# Fitting a minibinder to a sheet edge of ketosteroid isomerase

An exposed valine, on an edge strand of bacterial ketosteroid isomerase, marks the centre of this site. A 78-residue minibinder covers it with a helix and lays a strand alongside. All structures and binding outcomes here come from computation, and none is measured experimentally.

Target: MSEHSNAPETERAPADAVRRYYRLVDDGDVGGLIQLFEPTAEYHRPGYDKLTGHDELERFYREERVIESGRHTIRGLVTADREVAVQGEFRGILRDGRKASVEFADFFTVTPAGRFSRRKTFFYTPLV

Starting binder: SKIEKLALIIIILRALLRMAKAMGMSIKEMIEFIERKAEELLEELKKDKEFKGYDPSMEVEEKDGSIEVTASAERKKQ

Modelled complex:
Amino acid sequence: MSEHSNAPETERAPADAVRRYYRLVDDGDVGGLIQLFEPTAEYHRPGYDKLTGHDELERFYREERVIESGRHTIRGLVTADREVAVQGEFRGILRDGRKASVEFADFFTVTPAGRFSRRKTFFYTPLV
Amino acid sequence: SKIEKLALIIIILRALLRMAKAMGMSIKEMIEFIERKAEELLEELKKDKEFKGYDPSMEVEEKDGSIEVTASAERKKQ
Repeated sequence: MSEHSNAPETERAPADAVRRYYRLVDDGDVGGLIQLFEPTAEYHRPGYDKLTGHDELERFYREERVIESGRHTIRGLVTADREVAVQGEFRGILRDGRKASVEFADFFTVTPAGRFSRRKTFFYTPLV
Repeated sequence: SKIEKLALIIIILRALLRMAKAMGMSIKEMIEFIERKAEELLEELKKDKEFKGYDPSMEVEEKDGSIEVTASAERKKQ
């Protein structure tokens, strides 16, 4: 069942890939979201060494995230060439019942195949 | 860069949304207001040399009681 009527033939609409990523991560679909990354993709985020490739990404999403549930809300999205930047908010609940709420910025580089070669995340965290 | 300039425009539009909400505008009024401001900013962006050969565009949409602003610049089709 490789075709759902139409193969996505043309537009690697980078924004569509990014919106799909947030839906999959909010749904907890780790297998699905990993497929949105190139096998050699890099992910940079605060608090972790750079993650490279599907094995490291899958380990991060399955083992190192402690979020029980949550939702990413996109507030702004920009795309130019093969880059997408997102401004948004994450709200969720940790496994121990504590709430998490953070504003974030995400930067994606999207290949012509519509997959991520790079993701870089920034969090808006007050230091004072 | 082009993505940085688009991101700055989003920041401006988000600030204008806050002002519109403080003035008591409804969500529909805020969207219409922001769409007009986005068009103005887009016209200025088209004059920027960095966007030569590109078609910048913006979309404003309500999703789940929140307003989302999207901006993109695609290479012109010749």

That valine is target Val78, touched by Ile3, Leu6 and Ile10 of the binder's first helix. The binder's second strand pairs with the target backbone at Arg75, Leu77 and Thr79, flanked by salt bridges to target Arg19 and Asp81. Each mutant is made from, and compared with, the working design, meaning the best binder so far.

## The pairing strand and the helix face

The first mutant combines E68D and A73L. Binder Glu68 forms a salt bridge with target Arg19 and touches Ile74, while binder Ala73 makes a backbone hydrogen bond with target Thr79. The mutant ranks worse. It has no reliable placement on the target, so its contacts are unknown, but aspartate may be too short for the bridge.

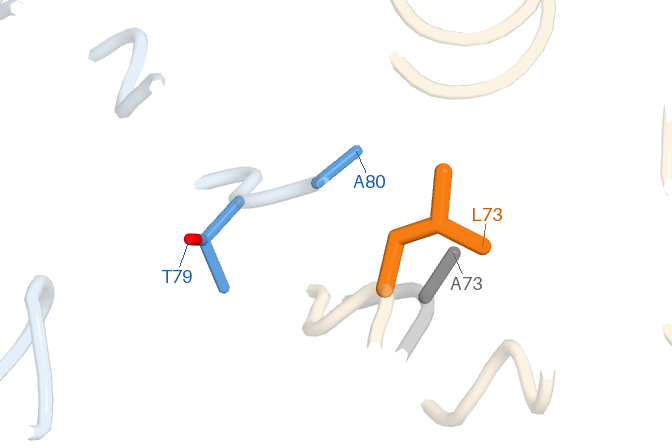
A73L, overlaid on the earlier pose near target Thr79 and Ala80, with the old side chain gray, the new one orange and target residues blue. These views use one predicted model apiece and draw its polar contacts as dashes; the text counts only contacts that most of the models share.

I3Y enlarges binder Ile3, which nestles against target Val78, Glu83, Val84 and Ala85, and E68M removes the charge facing target Arg19. Together they are predicted to weaken binding. The pose is uncertain; crowding by tyrosine or the missing salt bridge could be responsible.

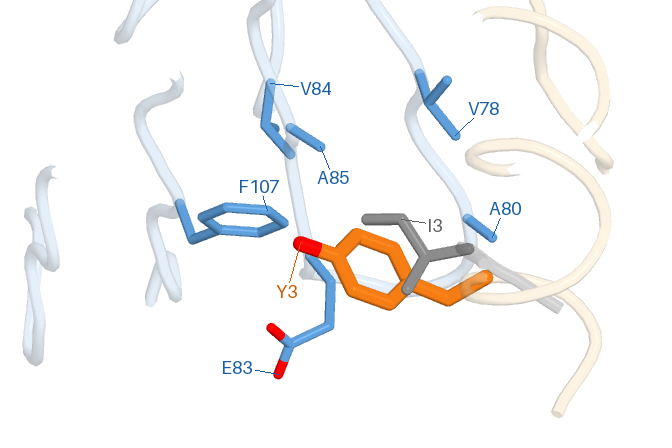
I3Y near target Val78, Glu83, Val84 and Ala85.

Binder Lys2 pairs with target Asp81, and binder Leu6 leans on target Val78. Changing both, with K2Q and L6F, is predicted to be deleterious. No dependable arrangement emerges, perhaps because glutamine lacks the charge or the ring fits poorly.

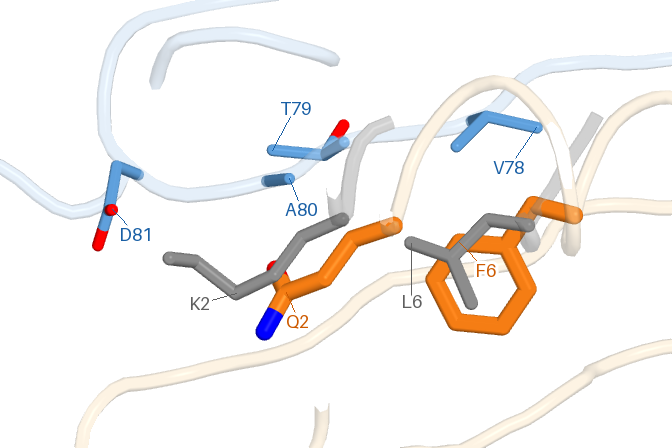
L6F and K2Q near target Val78 and Asp81.

K2R keeps a positive charge opposite target Asp81, while I10D puts an acid where binder Ile10 covers target Val78. This is predicted to destabilize the complex. The binder's position is unresolved, though the cost of burying a carboxylate is a plausible cause.

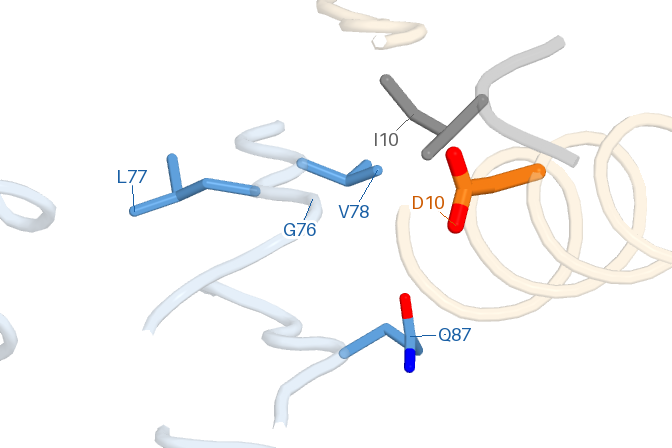
I10D near target Gly76, Val78 and Gln87.

Next, I67V trims a binder residue that only grazes target Arg75, and E68D shortens the partner of target Arg19. The pair ranks worse, with no clear pose. Each change removes just one carbon, which suggests that reach can matter even when chemistry is preserved.

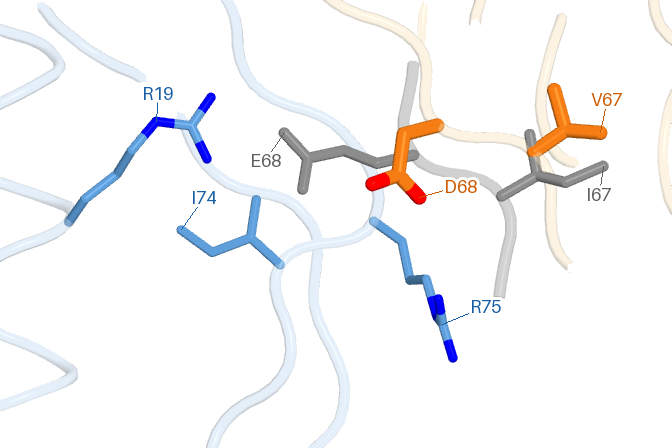
E68D and I67V near target Arg19, Ile74 and Arg75.

## The binder's sheet, between target Asp81 and Arg19

Y54R replaces binder Tyr54, which rests against target Asp81 and hydrogen-bonds to it, and I67R replaces the isoleucine near target Arg75. Predicted binding weakens, and the docking is unclear. Arginine might suit the aspartate, but it sacrifices the ring at 54 and risks repulsion at 67.

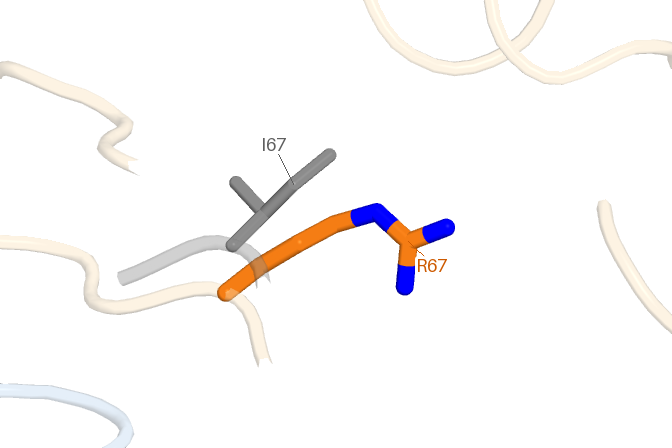
I67R, with no target residue near enough to be drawn.

Y54F removes the hydroxyl from the same partner of target Asp81. It comes with A71K, where binder Ala71 touches target Val78 and pairs with the backbone of Leu77 and Thr79. The combination is predicted to be damaging. Without a trustworthy pose, a lost hydrogen bond and a charge beside the valine both remain possible causes.

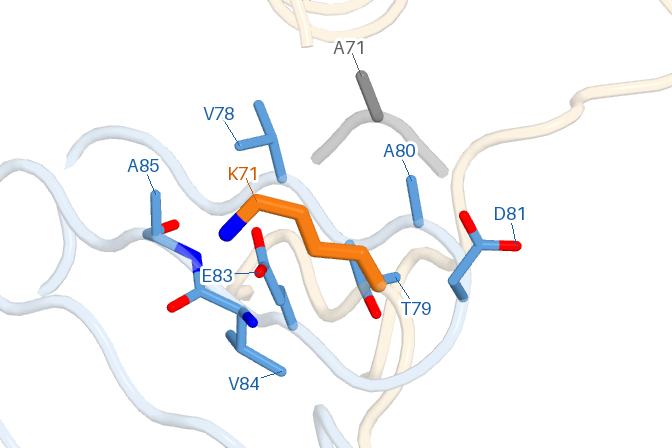
A71K, overlaid on the earlier pose near target Val78, Thr79 and Glu83.

Another mutant joins E68D, opposite target Arg19, to A71R, beside target Val78. It ranks worse and cannot be placed with confidence. Arginine may suit this nonpolar spot poorly, but its effect cannot be separated from that of the shorter acid.

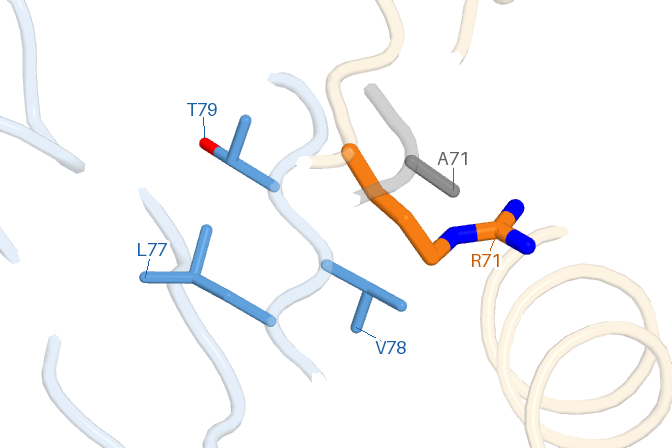
A71R, overlaid on the earlier pose near target Leu77, Val78 and Thr79.

E68K and T70E move the acid along the strand, replacing binder Thr70, which hydrogen-bonds to target Arg19 and touches Leu77. The result is predicted to be deleterious. The geometry is undetermined, but glutamate at 70 apparently cannot stand in for the original partners of Arg19.

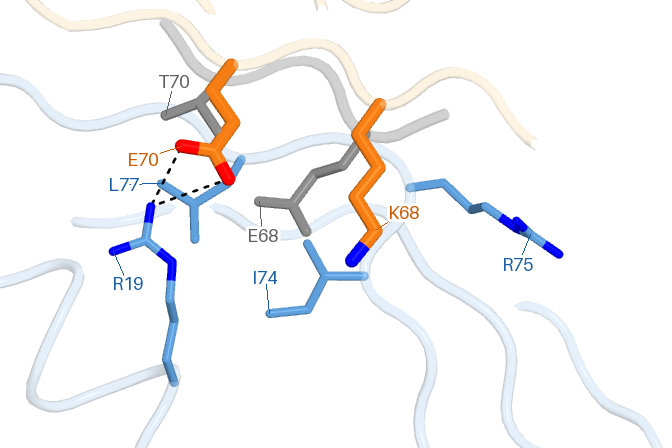
T70E and E68K near target Arg19, Ile74, Arg75 and Leu77.

## The helix over the target's sheet

A7F and R14F add rings to the helix of the still unchanged starting binder. Its Ala7 only brushes target Val78, and its Arg14 lies against target Arg75, hydrogen-bonding to the backbone but bringing like charges together. This mutant is predicted to strengthen binding greatly and becomes the working design.

Binder Phe7 spreads over target Val78, Ala85, Val86, Gln87, Ala105 and Phe107, while binder Phe14 rests on target Arg75 and Gln87. Binder Ile11 also reaches Gln87, and binder Thr70 leaves target Leu77. Filling a largely nonpolar patch and relieving repulsion could both contribute.

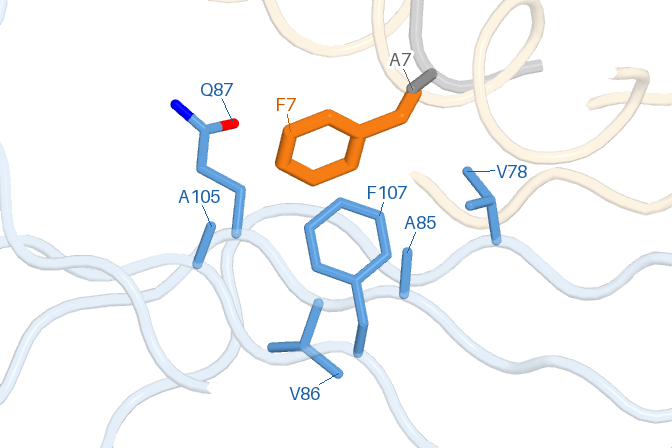
A7F among target Val78, Ala85, Val86, Gln87, Ala105 and Phe107.

With both rings in place, K2P replaces the lysine paired with target Asp81, and L6F the leucine on target Val78. The mutant ranks worse. Binder Phe6 still meets Val78, but Pro2 makes no lasting contact, so the lost salt bridge is a likely cost.

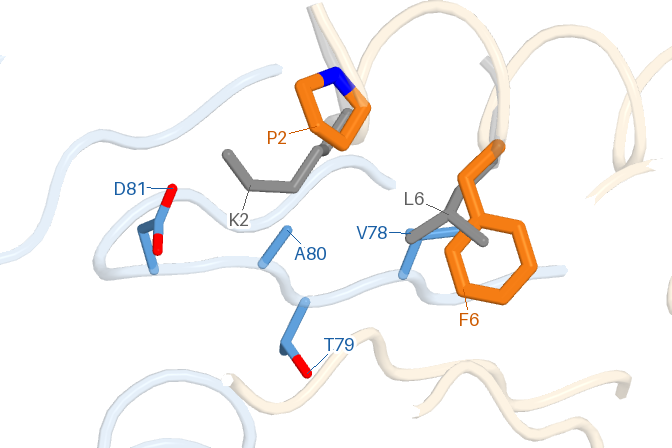
L6F and K2P near target Val78 and Asp81.

A15V and R18V alter binder helix residues that have no stable contact with the target. They are predicted to destabilize the complex severely, leaving no reliable pose. Contacts do not explain this, although valine's low helix propensity might.

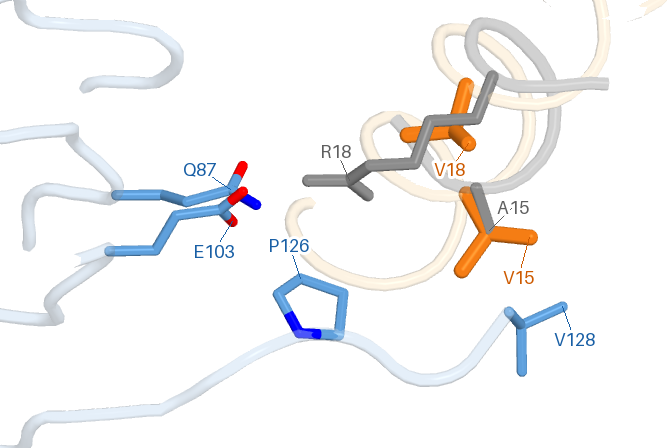
R18V and A15V, overlaid on the earlier pose near target Gln87, Glu103, Pro126 and Val128.

F7L shrinks the side chain on the patch around target Phe107, and A71N makes a neighbour of target Val78 polar. This ranks far worse. Binder Leu7 retains only Val78 and Phe107, binder Asn71 keeps its backbone bonds but loses Val78, and binder Ile11 slips off target Gln87. Thinner nonpolar packing probably accounts for the drop.

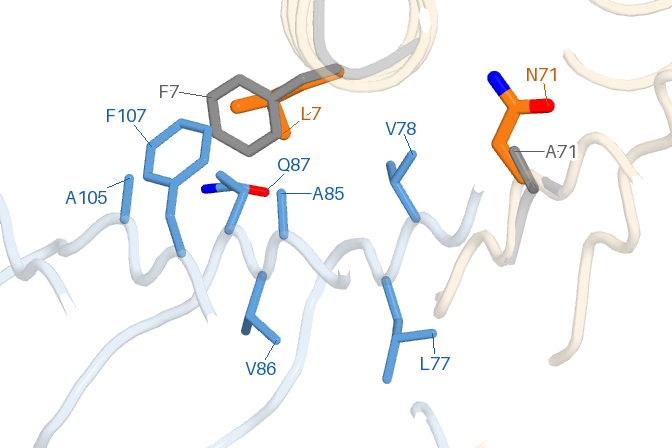
F7L and A71N near target Val78, Ala85, Gln87 and Phe107.

## Around target Val78 and the rim

S66G removes binder Ser66's hydrogen bond to target Arg75, while A71I enlarges the alanine against target Val78. The pair is predicted to be beneficial, and both changes join the working design. Binder Ile71 keeps the backbone pairing and the Val78 contact, and Gly66 only skims Arg75. Binder Ile10 gains target Gly76 and binder Lys63 a backbone hydrogen bond to Arg75, while binder Phe7 and Ile11 ease off target Val86 and Gln87, respectively. Isoleucine may fill space better, or glycine may let the chain settle closer.

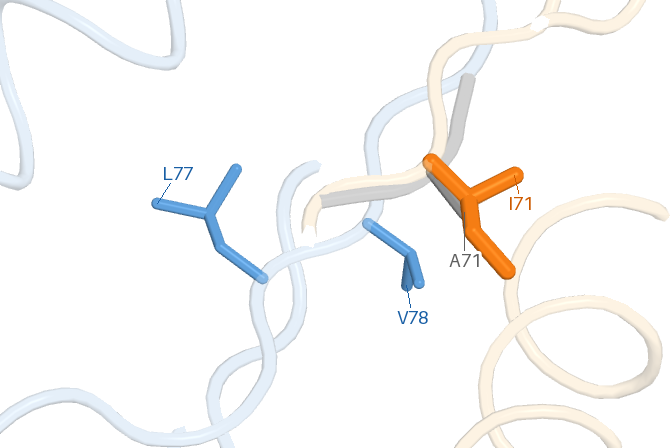
A71I beside target Leu77 and Val78.

I11R replaces an isoleucine lightly touching target Gln87 and Tyr124, and E68K reverses the charge facing target Arg19. The mutant is predicted to be neutral and is not kept. Binder Arg11 hydrogen-bonds to Gln87 and lies against Tyr124, while binder Lys68 loses the salt bridge and Lys63 no longer sits near Arg19's like charge. Gains and losses may cancel.

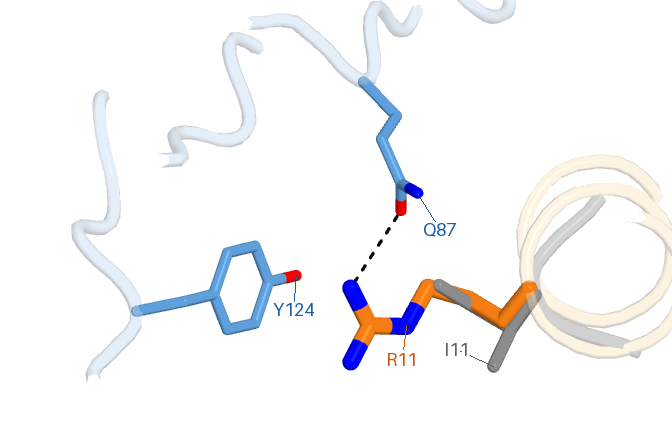
I11R beside target Gln87 and Tyr124.

I67F adds a ring at the fringe of target Arg75, and I71V shortens the side chain on target Val78. These changes are predicted to weaken binding. Binder Phe67 remains peripheral, and Val71 keeps its backbone bonds but loses Val78. That loss may outweigh the contacts regained by binder Phe7 with Val78 and binder Thr70 with target Leu77.

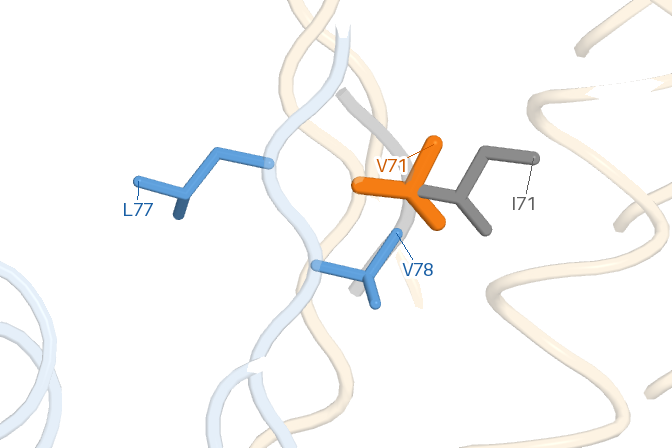
I71V beside target Leu77 and Val78.

I3F and I10V redistribute bulk along the helix. Binder Ile3 touches target Val78, Thr79 and Glu83 through Ala85, and binder Ile10 spans target Gly76, Val78 and Gln87. The predicted effect is strongly damaging. Phe3 trades Thr79 for target Phe107, and Val10 keeps only Val78. Binder Phe7 loses target Ala105, Lys63 its bond to target Arg75, and Ile71 its contact with Val78, suggesting that the binder sits less snugly overall.

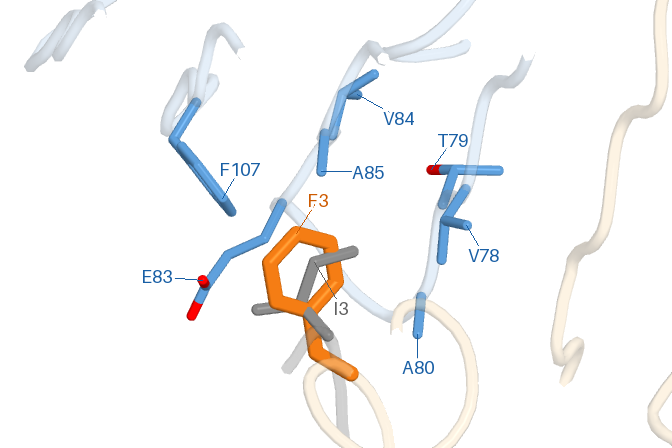
I3F near target Val78, Glu83, Ala85 and Phe107.

## The interface as a whole

The best design carries A7F, R14F, S66G and A71I. It ranks far better than the start, and its interface is predicted with confidence.

Final binder: SKIEKLFLIIIILFALLRMAKAMGMSIKEMIEFIERKAEELLEELKKDKEFKGYDPSMEVEEKDGGIEVTISAERKKQ

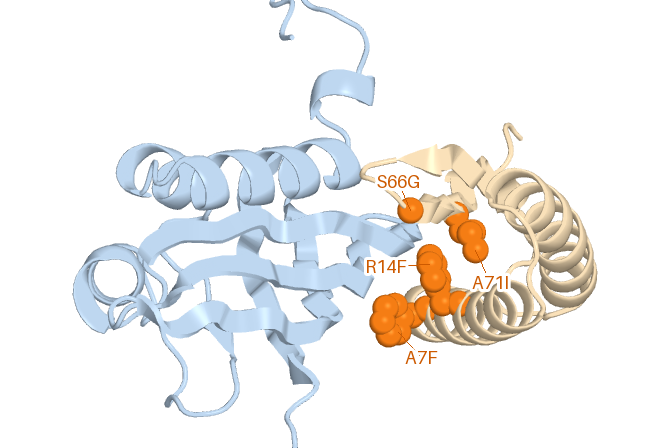
The final complex, with the target pale blue, the binder pale orange and side chains that differ from the start as orange spheres.

The predictions favor backbone pairing through binder positions 69, 71 and 73, with nonpolar Ile3, Leu6, Ile10 and Ile71 enclosing target Val78. They favor phenylalanine at 7, over target Ala85, Ala105 and Phe107, together with phenylalanine at 14 against target Arg75, and glycine at 66 alongside Ile71. At the rim, the preferred binder offers Lys2 and Tyr54 to target Asp81, Glu68 and Thr70 to target Arg19, and Asp64 to target Arg71.

Because changes come in pairs, lessons about single positions remain inferences. With that caution, the predictions argue against charged or polar side chains at binder positions 10 and 71, smaller ones at 7, 10 and 71, rings at 3 and 6, valines at 15 and 18, and giving up a rim salt bridge with nothing in return.